# Residue replacements in a nanobody against FRMPD2

The target is human FERM and PDZ domain-containing protein 2 (FRMPD2).

Target sequence: RDLCVVLLNGQHLEVKCDVESTVGAVFNAVTSFANLEELTYFGLAYMKSKEFFFLDSETRLCKIAPEGWREQPQKTSMNTFTLFLRIKFFVSHYGLLQHSLTRHQFYLQLRKDILEERLYCNEEILLQLGVLALQAEFGNYPKEQVESKPYFHVEDYIPASLIERMTALRVQVEVSEMHRLSSALWGEDAELKFLRVTQQLPEYGVLVHQVFSEKRRPEEEMALGICAKGVIVYEVKNNSRIAMLRFQWRETGKISTYQKKFTITSSVTGKKHTFVTDSAKTSKYLLDLCSAQHGFNAQMG

Starting nanobody, numbered sequentially rather than by an antibody scheme: EVQLVESGGGLVQPGGSLTLSCAASGFTFSDNRLAWYRQAPGKKRELVAYIKHGGSTVYMDSVKGRFTISRDNAKNSVYLQMNSLRAEDTAVYYCAKETGYIVATGTQYYDLWGQGTLVTVSS

Predicted starting complex, target first:
């Protein structure tokens, strides 16, 4: 049987496996192909409703495969099985990563998360990150560039929402000007500066999932951000999220689930904060994700 | 409604064997971690073994090599095979479902229990 794994460089890797194969077997094949040595930061995820859900290595592929994948050995659009190689655990400082290839993967995912608006920052930082990505690929401003003639596609470096607010032409002009005025910086050095900027963002390393308030009317959309430092509670309105509460792990007594409900209990006050998820499976996943992130935090300090 | 029903307890001589069963309902069994706990008279309830959704297992040191936890997802059941039983294994055995995570200890929390089944190992 075949499944597709999307790598962070955009490559689609076709993996041959048995119907009884586990996620772990696919992960080992993919990371071996990509020559990754620092494996503890990575996982395989599926996408549901624009959110990534990481899979346990013990999970059998047939349990998560689309309908018909098991019965139909030949690939069709109806039975395409796609997983994503993603970073699950984000180090606090890129210097903790031992291999340049690992740092490159962090760069690729953070760049993609910026462009796809999973990781938010202000307009000035978005432009800076776009220029750093441009420098990583092209180095210095092209010597024989005709003024205002584009040498890059703005959508490859700047998120669509900023392009809409500024217009494509203005973005192209401003990014080009900033690139022209920038000191010489390219390749890995530009990527490291990109990492340095992004690791300081409030939502760096935060895995965000939709939840709802526990009200008699469940109309209020919320989100939970789960990361190495703890849990962030967001209110979501007009495609914008605002941090309402933050729980560091040392301030968290326990996390519990019941059916679709997910509850955080403060170790300081004993107060319970309960959220509703779309399924018991999702509430269990969030519990497991918190356990994993807390365990990572204890290892990395 | 979540239900966990234990069975298979009884009186057995030292060195003997028993198989405990736990029938589960009211949740997606195949997605959940399940555990056996025991409580001896006058002692705290303690973890004996647990089994993850994918079948990997963990045992307390005193039962390693003697007890085997297993699951049958088709029957929504978890089992505890107990061999080479000793007097100190005398306890009420409880089947439990994972419901949470205790941050201070980094351990899973089990708040849904069966009624228990008594195992007595008498010399």
């Amino acid at each position: 049987r075949d499944l597709c794994v999307v790598l962070l460089n955009g490559q689609h890797l076709e993996v041959k496996c048995d119907v009884e194969s586990t996620v772990g077997a696919v992960f080992n094949a993919v990371t071996s192909f990509a020559n990754l040595e620092e494996l503890t930061y990575f996982g395989l995820a599926y996408m549901k409703s624009k959110e990534f859900f990481f899979l346990d290595s013990e999970t059998r592929l047939c349990k998560i495969a689309p309908e018909g994948w098991r019965e139909q050995p030949q690939k069709t659009s109806m039975n395409t099985f796609t997983l994503f190689l993603r970073i699950k655990f984000f180090v606090s400082h890129y210097g903790l990563l031992q291999h340049s290839l690992t740092r490159h993967q962090f760069y690729l995912q953070l760049r993609k998360d910026i462009l796809e608006e999973r990781l938010y920052c202000n307009e000035e930082i978005l432009l800076q990150l776009g220029v750093l990505a441009l420098q990583a690929e092209f180095g210095n401003y092209p010597k024989e560039q005709v003024e205002s003639k584009p040498y890059f596609h703005v959508e490859d470096y700047i998120p669509a929402s900023l392009i809409e607010r500024m217009t494509a032409l203005r973005v192209q002009v401003e990014v080009s000007e900033m690139h022209r005025l920038s000191s010489a910086l390219w390749g890995e050095d530009a990527e490291l500066k990109f990492l340095r900027v992004t690791q300081q963002l409030p939502e760096y390393g935060v895995l965000v999932h939709q939840v709802f308030s526990e009200k008699r009317r469940p109309e209020e959309e919320m989100a939970l951000g789960i990361c190495a430092k703890g849990v962030i509670v967001y209110e979501v309105k007009n495609n914008s999220r605002i941090a309402m509460l933050r729980f560091q792990w040392r301030e968290t007594g326990k996390i519990s689930t019941y059916q679709k409900k997910f509850t955080i209990t403060s170790s300081v006050t004993g107060k319970k904060h309960t959220f509703v998820t779309d399924s018991a499976k999702t509430s269990k996943y969030l519990l497991d994700l918190c356990s994993a992130q807390h365990g990572f935090n204890a290892q990395m300090g | 409604e979540v239900q966990l029903v234990e069975s298979g307890g009884g009186l057995v001589q030292p060195g003997g064997s028993l198989t405990l069963s736990c029938a589960a309902s009211g949740f997606t069994f195949s997605d959940n971690r399940l555990a056996w706990y025991r409580q001896a008279p006058g002692k705290k309830r303690e973890l004996v073994a647990y089994i993850k959704h994918g079948g990997s297992t963990v045992y307390m040191d005193s039962v390693k090599g003697r007890f085997t936890i297993s699951r049958d997802n088709a029957k929504n059941s978890v089992y505890l095979q107990m061999n080479s039983l000793r007097a100190e294994d005398t306890a009420v055995y409880y089947c439990a479902k994972e419901t949470g995570y205790i941050v201070a200890t980094g351990t899973q929390y089990y708040d849904l229990w069966g009624q228990g089944t008594l195992v007595t190992v008498s010399s």

All structures and effects reported here are predictions from a structural model, plausible but not confirmed by experiment.

## 1. Lys52 to Arg

Replacing Lys52 with Arg in the nanobody's CDR2 is expected to leave affinity essentially unchanged. Lysine rests against target Glu58, while arginine keeps that contact and forms salt bridges with target Asp56 and Glu58. The contacts do not explain why this charge pairing brings no advantage. The starting design remains the parent, the best design so far and the basis of the next candidate.

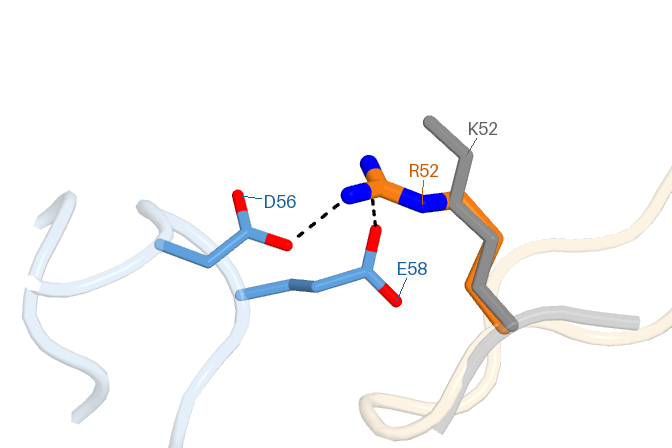
Lys52 to Arg beside target Asp56 and Glu58, with the old side chain gray, the new one orange and target residues blue. Throughout, dashed lines are the polar contacts of just the one model drawn; the text follows the consensus of the predictions, so the two can differ.

## 2. Leu112 to Tyr

Leu112 to Tyr, in CDR3, is predicted to improve binding. Leucine makes no consistent contact with the target, whereas the longer tyrosine just reaches target Tyr258. An aromatic neighbor may suit that ring, although so light a contact hardly accounts for the gain. This candidate becomes the parent.

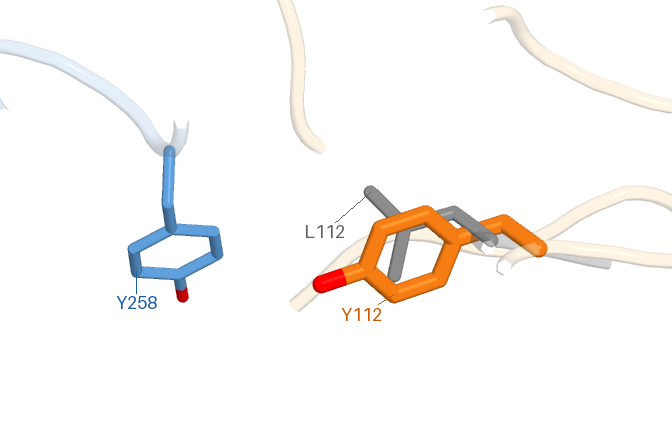
Leu112 to Tyr, shown with target Tyr258.

## 3. Asn32 to Trp

The candidate carrying Asn32 to Trp in CDR1 is expected to be a slightly weaker binder than the parent. Asparagine only grazes target Lys284, and tryptophan lies against it more fully. Added contact alone therefore seems insufficient here, and the replacement is not kept.

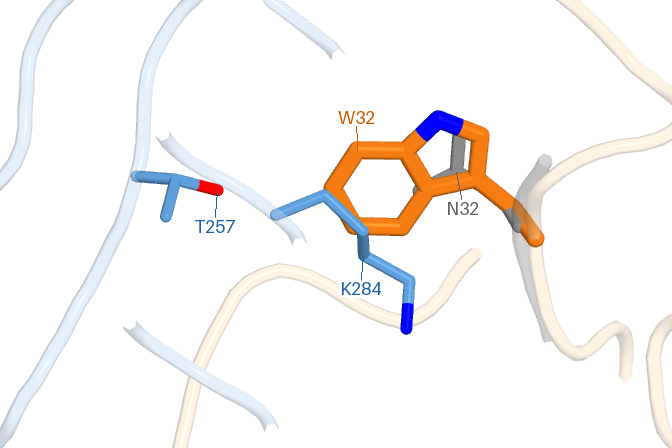
Asn32 to Trp, shown with target Thr257 and Lys284.

## 4. Asn32 to Tyr

At the same position, Asn32 to Tyr is expected to enhance affinity. Tyrosine turns the glancing contact with target Lys284 into close packing. Elsewhere, binder Ile102 settles against target Lys254, and binder Ser56 loses a backbone hydrogen bond to target Glu58. An aromatic ring can cover the hydrocarbon stem of a lysine, but tryptophan also meets Lys284, so this contact does not explain why the two rings fare differently. Tyr32 is carried forward.

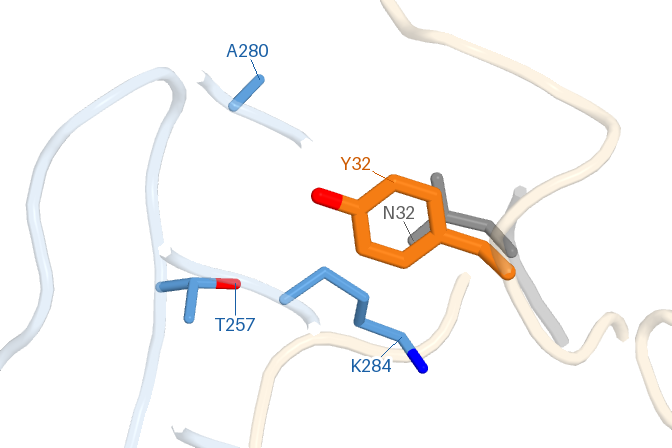
Asn32 to Tyr, shown with target Thr257, Ala280 and Lys284.

## 5. Asp31 to Gln

Asp31 to Gln, in CDR1, is predicted to impair binding severely. Aspartate forms a salt bridge with target Lys63. The neutral glutamine instead lies against target Ala280 and Lys281 and hydrogen-bonds to the latter's backbone. Binder Ser30 also loses its backbone hydrogen bond to Lys63, and binder His53 loses its packing with target Asp56 and Thr59. The new contacts apparently cannot make up for the charge pair and the interactions lost with it. The parent keeps Asp31.

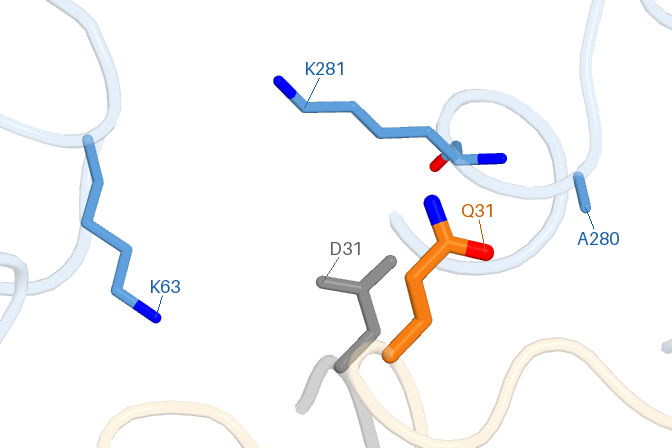
Asp31 to Gln, shown with target Lys63, Ala280 and Lys281.

## 6. Gly100 to Asn

Changing Gly100 to Asn in CDR3 is expected to reduce affinity greatly. Glycine makes faint contact with target Ile255, Ser256 and Leu287, while its binder neighbors Thr99 and Tyr101 pair with the backbone of a target strand. With asparagine, the nanobody cannot be placed reliably on the target, so no new contacts can be assigned. A side chain may crowd the strand pairing, or the loop may need a backbone shape that favors glycine. Gly100 stays.

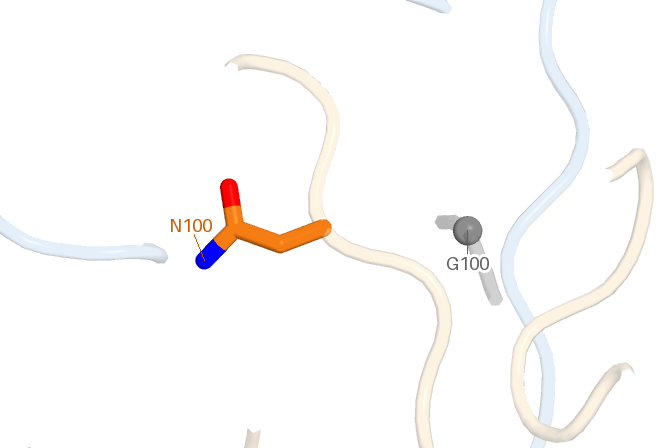
Gly100 to Asn, with the parent laid onto the new pose and no target residue near enough to draw.

## 7. Gln108 to Tyr

With Gln108 to Tyr in CDR3, the nanobody is expected to be a stronger binder. Glutamine has no lasting partner on the target. Tyrosine sits against Leu287 and Ser291 on a target helix and hydrogen-bonds to target Asp288, while binder Glu98 gains packing with target Lys284. A ring tipped with a hydroxyl probably suits this surface, where nonpolar and polar groups lie side by side. The candidate becomes the parent.

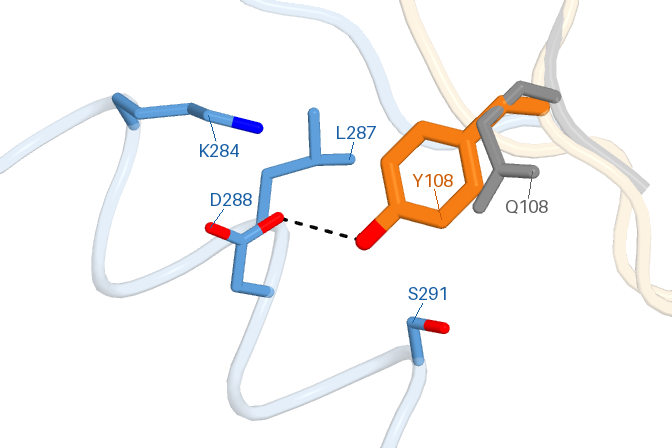
Gln108 to Tyr, shown with target Lys284, Leu287, Asp288 and Ser291.

## 8. Tyr101 to Val and Ile102 to Asn

Together, the CDR3 replacements Tyr101 to Val and Ile102 to Asn are predicted to impair binding sharply. Valine preserves the backbone pairing with target Ile255 and contacts target Leu287. However, it lacks tyrosine's packing against target Ser291 and His294 and its hydrogen bond to that histidine. Asn102 merely brushes target Gly253 and Lys254, where isoleucine lies against the lysine. Losing the reach of Tyr101 is a plausible cause, but the two effects are not separated. Neither replacement is kept.

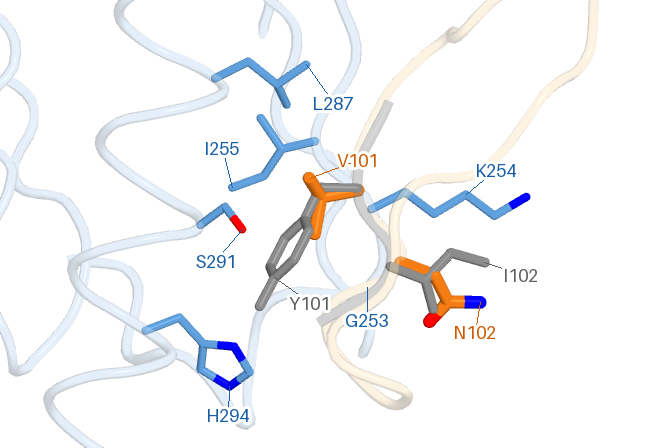
Tyr101 to Val and Ile102 to Asn, shown with target Gly253, Lys254, Ile255, Leu287, Ser291 and His294.

## 9. Gly55 to Asp and Ile102 to Thr

Combining Gly55 to Asp in CDR2 with Ile102 to Thr in CDR3 is expected to have little effect on affinity. Asp55 retains glycine's backbone hydrogen bond to target Glu58, and Thr102 trades packing against target Lys254 for light contact with it and Gly253. Binder Tyr101 gains contact with target Leu287, while binder Lys52 and His53 lose packing around Glu58. Both replacements may be tolerated, or their effects may cancel. The parent is unchanged.

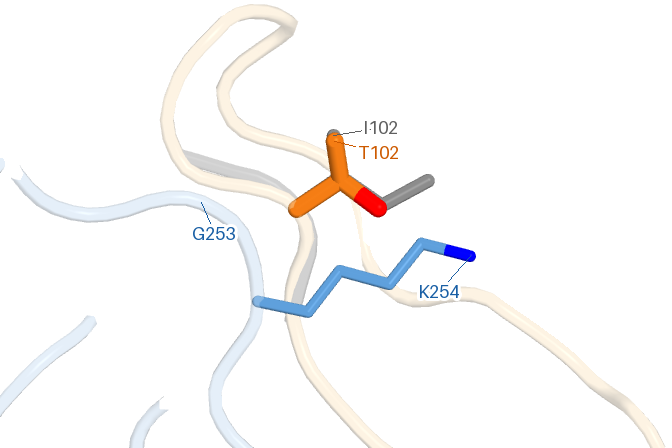
Ile102 to Thr, shown with target Gly253 and Lys254.

## 10. Gly55 to Lys

Gly55 to Lys is predicted neither to improve nor to impair binding appreciably. The backbone hydrogen bond to target Glu58 gives way to a marginal contact, with no salt bridge despite the opposite charges. Among other shifts, binder Lys52 gains a salt bridge with target Asp56 but loses its packing against Glu58. Taken with the previous candidate, this suggests that charge at position 55 matters little. The parent retains glycine.

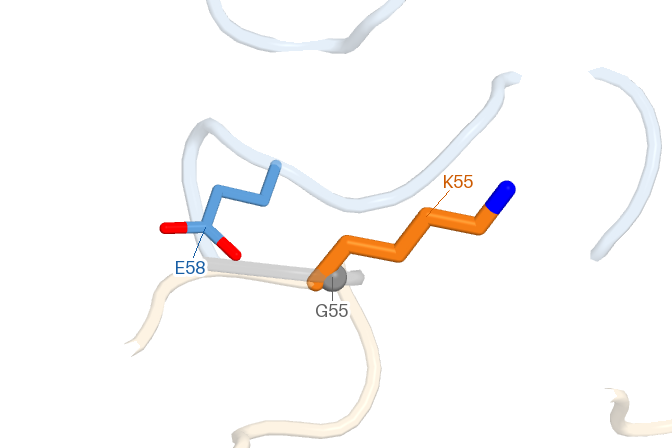
Gly55 to Lys, shown with target Glu58.

## 11. Lys52 to Thr and Ile102 to Asp

Lys52 to Thr in CDR2, paired with Ile102 to Asp in CDR3, is expected to enhance affinity slightly. Threonine hydrogen-bonds to target Glu58, where lysine simply rests against it. Aspartate lies against target Lys254 as isoleucine does, and its negative charge may suit that neighbor, although no salt bridge appears. Binder Tyr101 and Val103 gain contact with target Leu287 and Ile255, respectively, while binder Gly54 and Gly55 lose backbone hydrogen bonds to Glu58. The small gain cannot be assigned to either replacement alone, and both enter the parent.

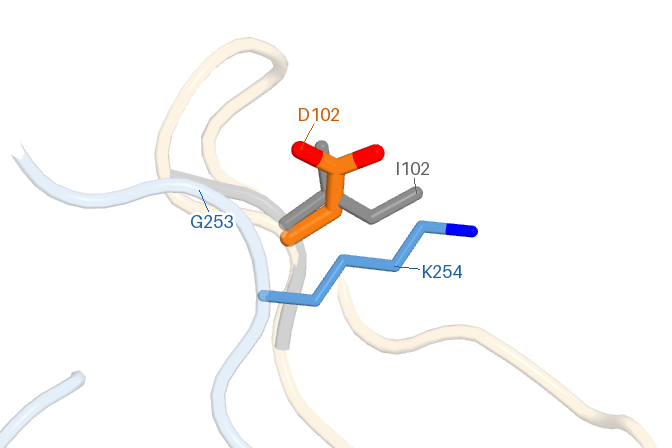
Ile102 to Asp, shown with target Gly253 and Lys254.

## 12. Tyr108 to Ser

The Tyr108 to Ser candidate is expected to be a weaker binder. Serine makes no stable target contact, giving up the packing against target Leu287 and Ser291 and the hydrogen bond to Asp288. Binder Glu98 and Tyr101 also lose some packing on the same helix. Since both glutamine and serine fare worse than tyrosine, a polar group alone seems inadequate, and the ring probably supplies the necessary surface and reach. Tyr108 is retained.

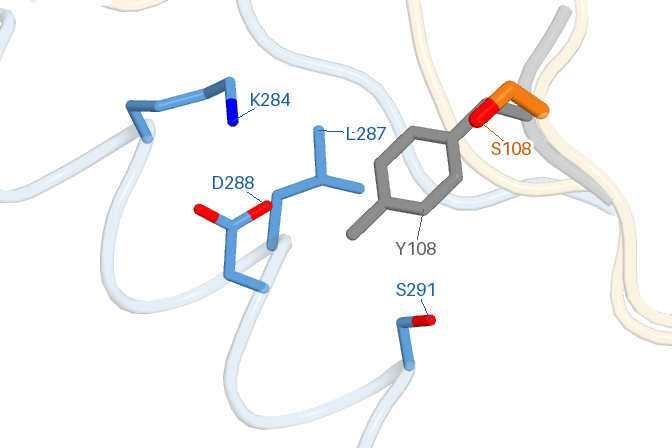
Tyr108 to Ser, shown with target Lys284, Leu287, Asp288 and Ser291.

## 13. Tyr32 to Trp

Tyr32 to Trp is predicted to leave binding about the same. Either ring lies against target Lys284, though with tryptophan binder Glu98 loses its packing against that lysine. This sits uneasily with candidates 3 and 4, where tyrosine fares better than tryptophan. The parent has since changed at positions 52, 102 and 108, so the preference may depend on context, but the contacts do not show how. Tyr32 remains.

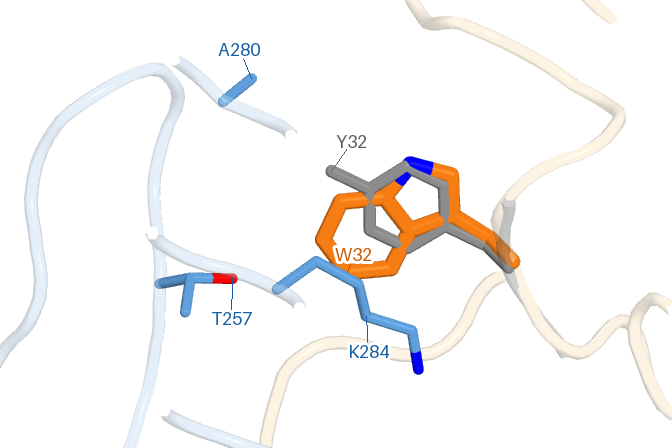
Tyr32 to Trp, shown with target Thr257, Ala280 and Lys284.

## 14. Glu98 to Asp

Glu98 to Asp, in CDR3, is expected to reduce affinity. Aspartate keeps the salt bridge with target Lys284 and avoids glutamate's close approach to the similarly charged target Asp288, but it no longer lies along the lysine. The salt bridge from binder Asp31 to target Lys63 and the hydrogen bond from binder Thr52 to target Glu58 also disappear. Glutamate's extra methylene appears to be worth more than relief from the nearby negative charge. The parent keeps Glu98.

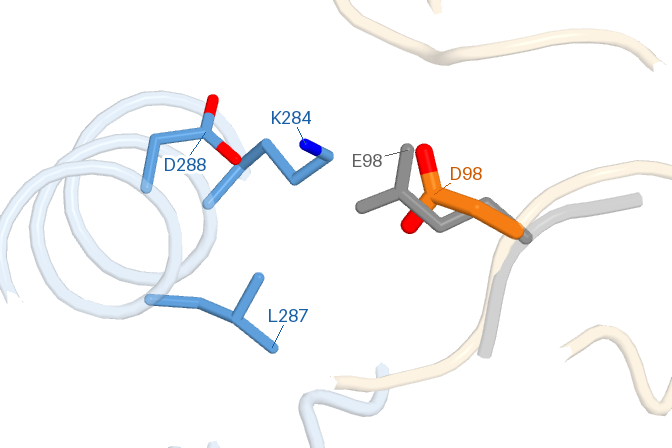
Glu98 to Asp, shown with target Lys284, Leu287 and Asp288.

## Final design and target preferences

Candidate 11 is the best design overall and is expected to be a much stronger binder than the starting nanobody, with a confidently predicted interface. It carries Asn32 to Tyr, Lys52 to Thr, Ile102 to Asp, Gln108 to Tyr and Leu112 to Tyr.

Final sequence: EVQLVESGGGLVQPGGSLTLSCAASGFTFSDYRLAWYRQAPGKKRELVAYITHGGSTVYMDSVKGRFTISRDNAKNSVYLQMNSLRAEDTAVYYCAKETGYDVATGTYYYDYWGQGTLVTVSS

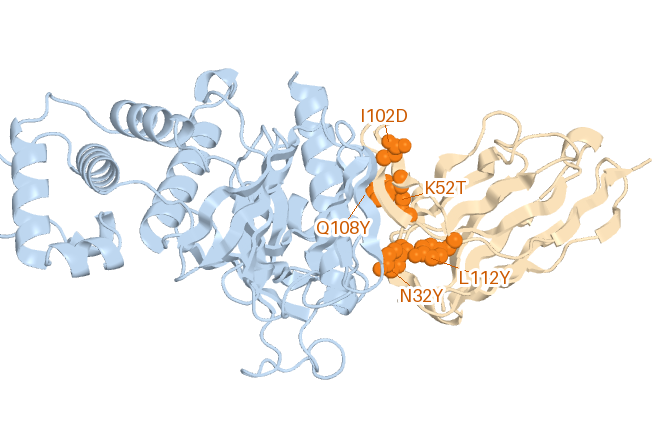
The final complex, with the target pale blue, the binder pale orange and side chains that differ from the start as orange spheres.

The predictions favor a CDR3 that engages both a strand and a helix of the target. Binder Thr99, Tyr101 and Val103 pair with the backbone of target Thr257, Ile255 and Gly253, with glycine preferred at binder position 100. Along the helix, tyrosines at binder positions 101 and 108 cover target Leu287 and Ser291 and hydrogen-bond to His294 and Asp288, respectively.

The favored partners for target Lys63 and Lys284 are acidic: binder Asp31 for the first and the longer Glu98 for the second. Tyrosine at binder position 32 adds packing against Lys284, and tryptophan matches it only in the later parent. Tyrosine is also favored at binder position 112, despite little direct contact. Binder Thr52 and Asp102 offer a slight predicted benefit as a pair.

The predictions argue against glutamine in place of the acid at binder position 31, asparagine at 100, shorter side chains at 98 or 108, and Val101 combined with Asn102. Arginine at 52 or lysine at 55 brings no expected gain, even though the target surface nearby is acidic.